# Fitting a minibinder to a Nostocaceae L-fucosyltransferase

An arginine stands out at this site on an L-fucosyltransferase from Nostocaceae, a positive charge beside a surface rich in aromatic side chains. A 66-residue helical minibinder was edited against that surface, and each mutant was compared with the best design so far, the incumbent. All structures and outcomes here were computed, and no affinity was measured.

Target sequence: MQNLDNFQPLAKYQENVASLISSIRKQTDIVIGVHIRQGDYQKHQGGRYFYTVEQYLKVMEDVIELFPNQKVTFLICSNNQQDPKYFQHLSYVYGNNHIIEDMYSLAKCDYIITPPSSYTMWASFYGEKPLYMIRNTTKSPKIKDFVHFYQWKGVFSYDEDWSKSFWEWTH

Starting binder: SELLRLLRRFFRLIARALERGFTPETERLLQKLLASFDEAIKGGGDNPKDLARVKRDIREFARAIQ

Structure prediction before any mutation:
């Protein structure tokens, strides 16, 4: 039994995302998704993986240095509204502020910067896009630190090998 | 790990929901499920109470997208 109404809402999400991504790519060489999450992260586990906007900015600024002679534009998706004054010195665009559209938009970026989150794990999985999970804001990321979500080790336990578990599922 | 198995279950459910389309109710349930996953991740991925919340929210989401 087919439900044609379901295609209509899904197609609209995809159309909005395609429009946003296309407009960004016309003016830049590299699109980097940034998932900023602050609200509920601050309240749980003593603020584990809570980062200030300034800490996100340091990571973003360091990442620009990895792409010399290329224009980098950040697609910023956040569960809290961020003061745009923080980003005035960068090339950036806000996402569509919609849970499904932002998930798809992150999946269509070239790279993803994120705290550990199931949301961006899905985006990395769906889009086959590398991500950098922020775990230490005092270190500058290198390009090799952007990997597919299933290649990250030690996010949940020191010895868990996500590559093997995820590989078996996909193959 | 159990968290990885739940994450794979979640990925299958999301794929099914994308194929069928979202409603306001399934979007709300997705937000709830994402929150419980993120809580489990913050707790290290092996806390039984966190995993129980993820399992509950997965079941509720799965029922809603049937």

The arginine is the target's Arg37. The binder's second helix began by running from the target's Ile99 past Ser118 toward it, while the first helix lay against target aromatics including Trp122, Phe156 and Trp169.

## The second helix, from Ile99 to Arg37

L30D replaced a binder leucine that rested against the target's Ile99. The mutant ranked far lower, and no reliable binding arrangement emerged. A short, charged side chain probably could not cover that nonpolar surface as leucine had.

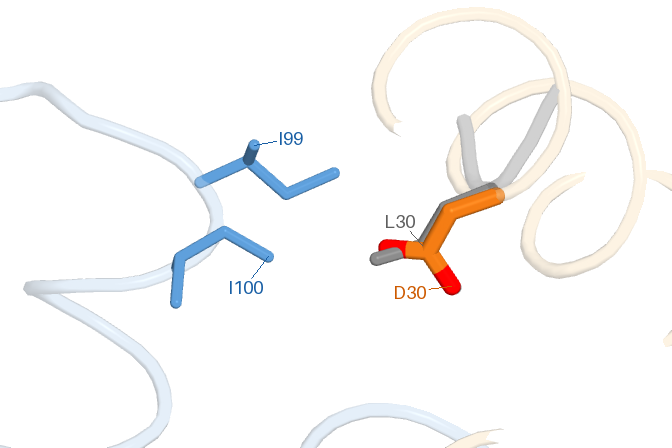
L30D overlaid on the earlier pose near Ile99 and Ile100, with the old side chain gray, the new one orange and target residues blue. Only one of the repeated predictions is pictured each time, with dashes for its possible hydrogen bonds; only those that persist from model to model count as bonds in the text.

E19A+D38W changed two binder acids. Glu19 only grazed the target's Leu10, whereas Asp38 formed a salt bridge with Arg37, touched Tyr41 and hydrogen-bonded to the side chain and backbone of Ser118. The predicted loss was large, with no dependable pose. Bulky tryptophan in that polar spot was the likelier culprit, though the pair did not separate the effects.

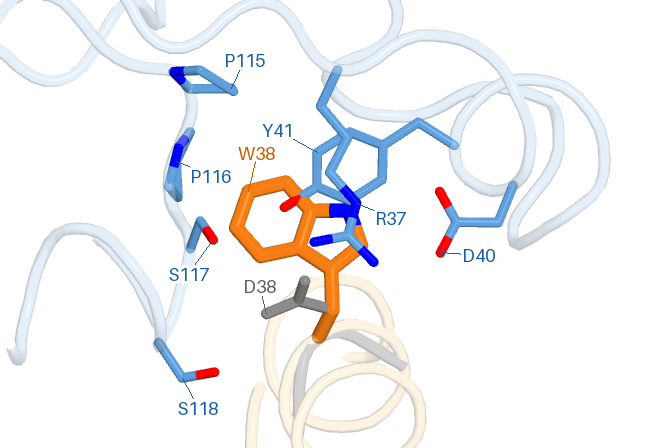
D38W overlaid on the earlier pose among target Arg37, Tyr41, Ser117 and Ser118.

In L7Q+L34F, the binder's Leu7 had touched the target's Phe149, and Leu34 had touched Ile99, Ser118 and Tyr119. The modelled interaction got weaker. The binder shifted, with Gln7 meeting the target's Trp162 and Trp169, and Phe34 meeting Met103, Ser118 and Tyr119. A polar amide among aromatic rings may have been costly, but this mutant alone could not apportion the blame.

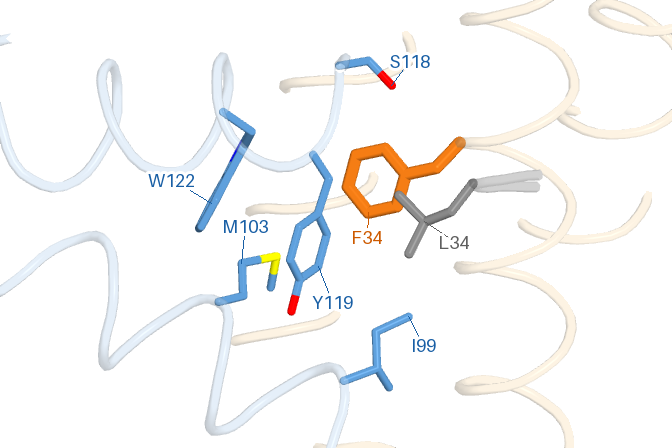
L34F beside target Ile99, Met103, Ser118 and Tyr119.

E27I swapped out the binder glutamate that hydrogen-bonded to the target's Tyr13. This mutant was expected to be a much weaker binder. Ile27 only brushed the target's Ile99, and the pose moved, separating binder Phe11 from Met121, Phe22 from Tyr13 and Leu30 from Ile99. The hydrogen bond had probably helped hold this end in register.

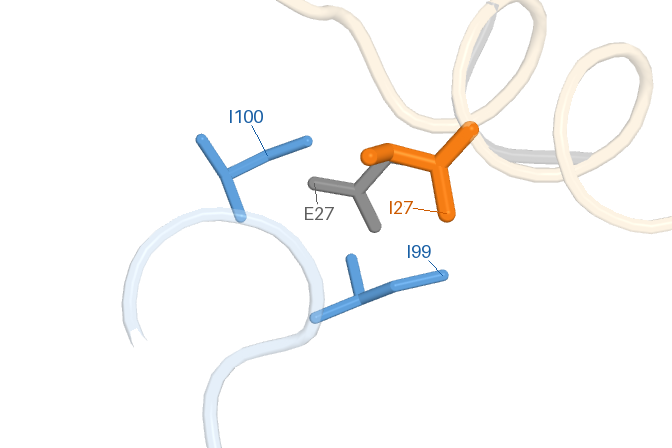
E27I near target Ile99 and Ile100, with the old binder overlaid on the new pose.

D38A trimmed the binder aspartate that engaged the target's Arg37, Tyr41 and Ser118. It ranked far below the incumbent and could not be placed with confidence. Alanine adds no bulk, so losing the carboxylate's salt bridge and hydrogen bonds was apparently damaging enough without any crowding.

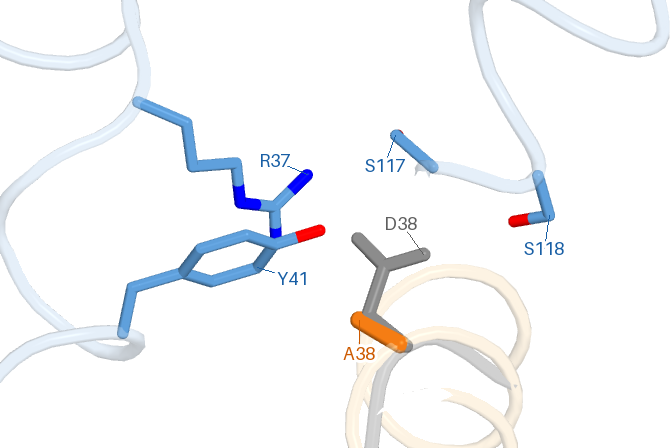
D38A overlaid on the earlier pose beside target Arg37, Tyr41, Ser117 and Ser118.

I41V shortened a binder isoleucine nestled among the target's Pro116, Ser117, Ser118, Met121 and Phe156. A large predicted loss followed. Val41 made only glancing contact with the target's Tyr49, Pro116 and Val155. Although just one carbon smaller, valine seemed too short to fill the recess.

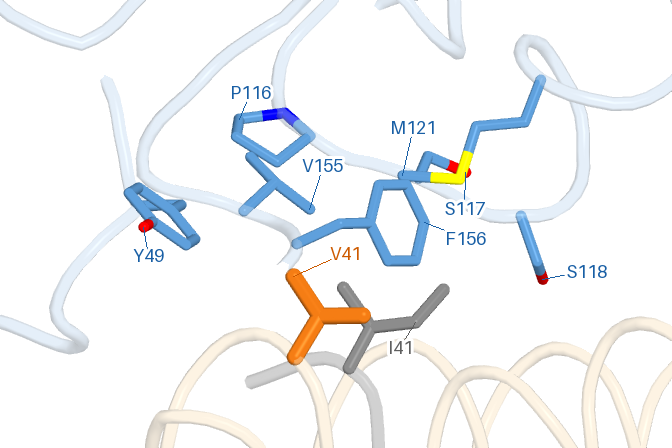
I41V among target Pro116, Ser117, Ser118, Met121 and Phe156.

K42D reversed the charge at the end of the binder's second helix. Lys42 had lain against the target's Tyr41, His44 and Gln45, hydrogen-bonding to the Asp40 backbone and, through its own backbone, to Arg48. The mutant ranked higher and became the incumbent. Asp42 kept the Arg48 bond, touched Tyr49 and formed a salt bridge with Arg37. Removing a long, positive side chain from between target arginines may have mattered as much as any new contact.

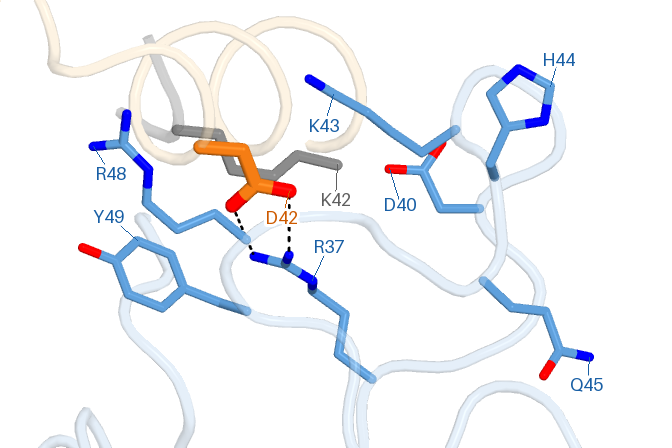
K42D near target Arg37, His44, Gln45, Arg48 and Tyr49.

L30I put an isomer in place of the binder leucine against the target's Ile99. The modelled interaction got much weaker. Ile30 only skimmed Ile99 and Ile100, and binder Phe11 and Ile14 lost touch with Phe149 and Met103, respectively, even as Asp38 regained hydrogen bonds to Ser118. Being nonpolar was apparently insufficient here, and isoleucine's branch near the backbone probably fitted less well.

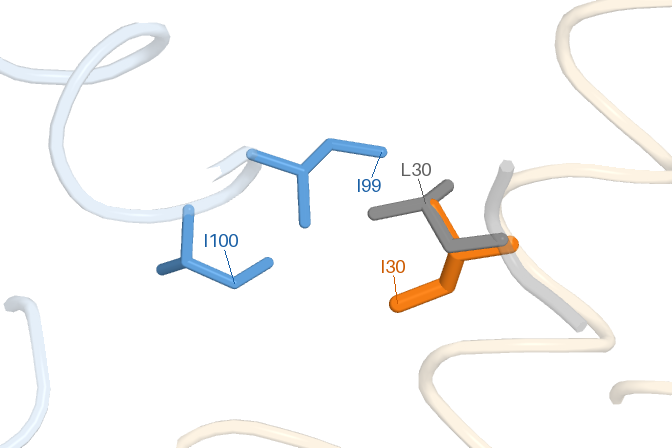
L30I beside target Ile99 and Ile100.

D42A removed the binder carboxylate that paired with the target's Arg37 and lay by Tyr49. The ranking was essentially unchanged, so Asp42 stayed. Ala42 touched the target's Gln45 and Tyr49 and kept the backbone bond to Arg48, while binder Arg8 gained a salt bridge with Glu160. The earlier improvement therefore probably owed more to losing lysine than to gaining an acid.

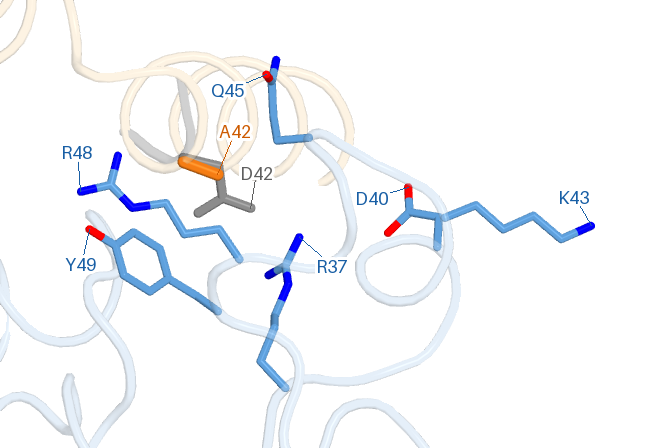
D42A near target Arg37, Gln45, Arg48 and Tyr49.

L34F was next made alone, where the incumbent's leucine touched the target's Ile99 and Tyr119. It gave a predicted gain and was carried forward. Phe34 kept those neighbors, reached Met103 and Ser118, and made a backbone hydrogen bond to Ser118. The larger ring likely filled this patch better. That cast suspicion on L7Q in the earlier pair, although the background now also included K42D.

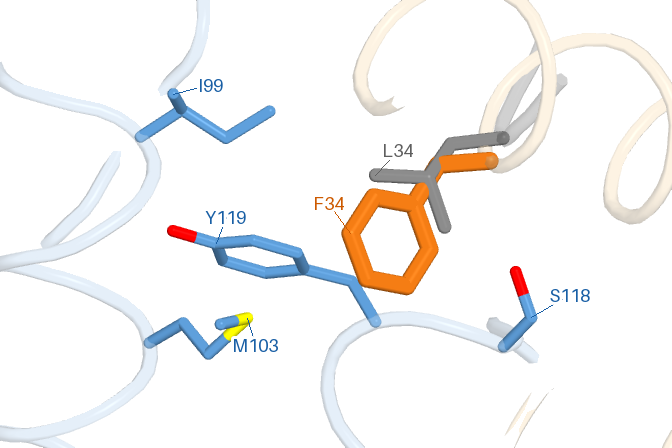
L34F against target Ile99, Met103, Ser118 and Tyr119.

## The Phe156 loop and its neighbors

L4A+F10M altered the binder's first helix, where Leu4 touched the target's Trp162 and Phe166 and Phe10 had no consistent partner. The mutant was expected to be a stronger binder and took over as incumbent. Ala4 sat against the target's Phe156, Tyr158 and Asp159, while Met10 just grazed Ser118. Binder Arg8 paired with Glu160, and Phe11 and Arg12 engaged Trp169, though several contacts with Phe166 disappeared. A smaller residue 4 may have let the helix settle against the loop, but neither edit was tested alone.

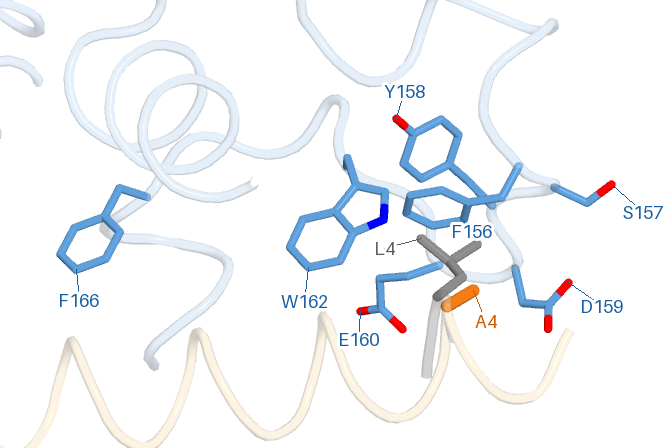
L4A beside target Phe156, Tyr158, Asp159, Trp162 and Phe166.

F37T replaced a ring on the binder's second helix that contacted the target's Ser118 and Phe156. The mutant ranked lower. Thr37 hydrogen-bonded to Ser118 but no longer reached Phe156, and binder Leu3, Ala4 and Arg12 also lost contacts. The new polar bond probably could not repay the lost aromatic packing.

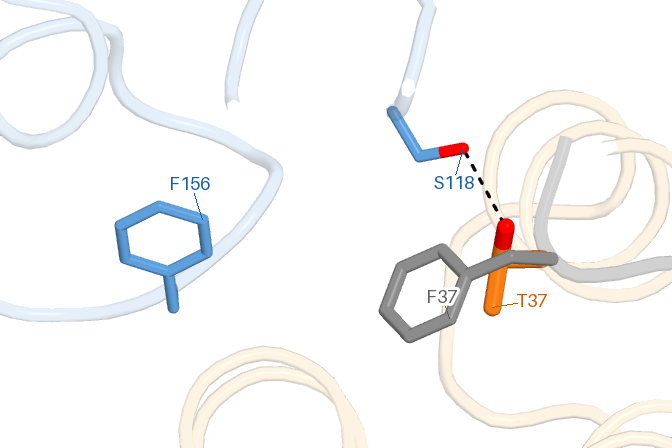
F37T next to target Ser118 and Phe156.

L7I changed the branching of the binder leucine lying against the target's Phe156 and Tyr158. The result was a predicted loss. Ile7 kept Phe156 but lost Tyr158, and new contacts from binder Phe11, Ala15 and Ile41 did not compensate. Leucine's shape seemed to suit these rings better.

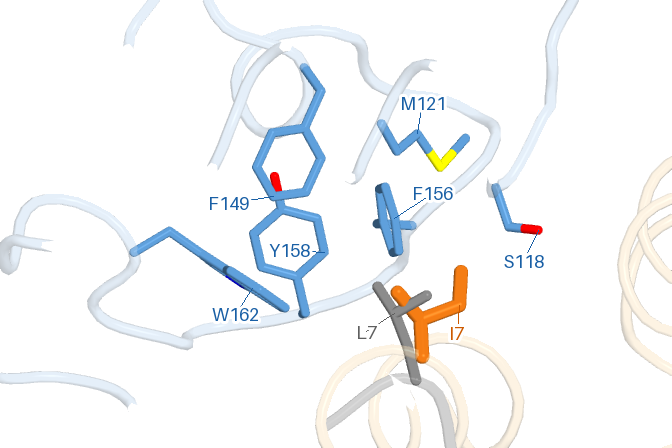
L7I among target Phe149, Phe156, Tyr158 and Trp162.

## The rim near Gln45

D50K reversed a charge on the binder's third helix, where Asp50 made only marginal contact with the target's Gln45. The modelled interaction stayed about the same, and the edit was not kept. Lys50 found no steady partner, suggesting that the position lay too far out for its charge to matter much.

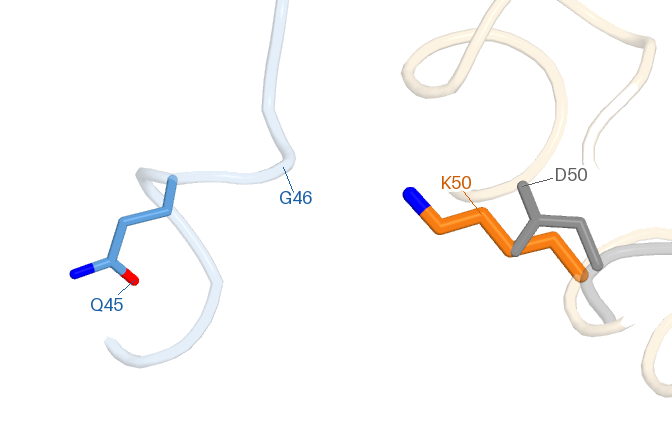
D50K near target Gln45 and Gly46.

## The aromatic face opposite the first helix

L7V put a smaller side chain where the binder's Leu7 met the target's Phe156 and Tyr158. It was expected to be a weaker binder. Val7 kept both neighbors and added Trp162, while binder Leu3 lost Phe156. Those contacts did not clearly explain the drop, but valine, like isoleucine, branches close to the backbone and favors a helix less than leucine does.

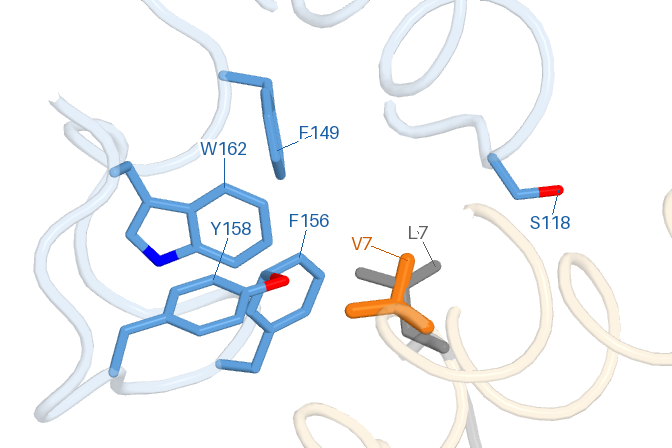
L7V among target Phe149, Phe156, Tyr158 and Trp162.

L7I+A15G edited the same binder leucine, by the target's Phe156 and Tyr158, along with Ala15, which touched Phe166. The pair ranked below the incumbent. Ile7 again lost Tyr158, Gly15 only brushed Phe166 and Thr170, and binder Leu3, Ala4 and Phe11 each lost a target partner. Glycine may have loosened the helix, but L7I had already ranked lower alone, so the share due to A15G was unclear.

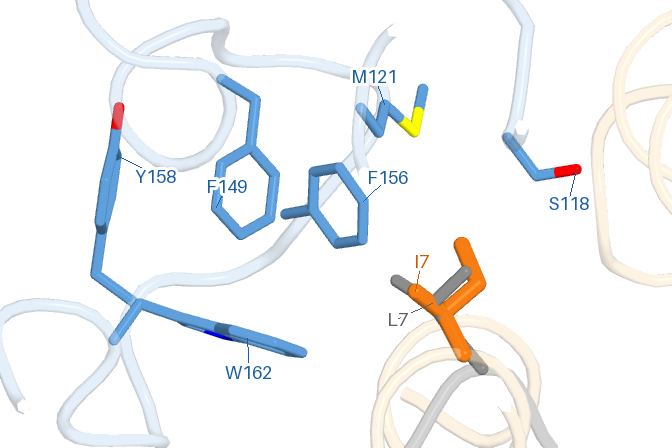
L7I, from the L7I+A15G mutant, near target Phe156, Tyr158 and Trp162.

## The whole interface

The best design carried L4A+F10M+L34F+K42D. It ranked far higher than the start, with a confidently predicted interface.

Final binder: SELARLLRRMFRLIARALERGFTPETERLLQKLFASFDEAIDGGGDNPKDLARVKRDIREFARAIQ

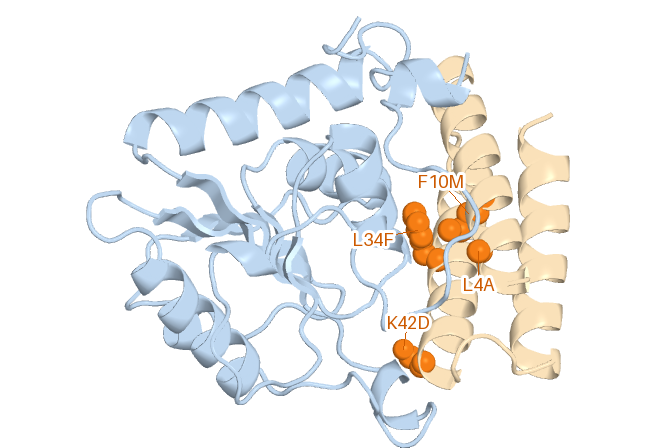
The final complex, with the target pale blue, the binder pale orange and the changed side chains as orange spheres.

The predictions favored two well-placed acids on the binder: Asp38 against the target's Arg37, Ser117 and Ser118, and Glu27 against Tyr13 and His98. Between and beside them, they favored phenylalanine at binder positions 34 and 37 and isoleucine at 41, covering the target's Ile99, Met103, Met121 and Phe156. Leucine was preferred at 30, although it had no steady target contact in the final model.

On the binder's first helix, the models preferred Leu7 against the target's Phe156 and Tyr158, and Ala4 together with Met10. Binder Phe11 sat among the target's Met121, Trp122, Phe125, Trp162 and Trp169, but was never varied. Position 42 accepted aspartate or alanine, and position 50 either charge.

The predictions argued against lysine at binder position 42, removing the acids at 27 or 38, shrinking 37 or 41, and placing aspartate at 30. Even conservative swaps, isoleucine at 7 or 30 and valine at 7, were expected to weaken binding.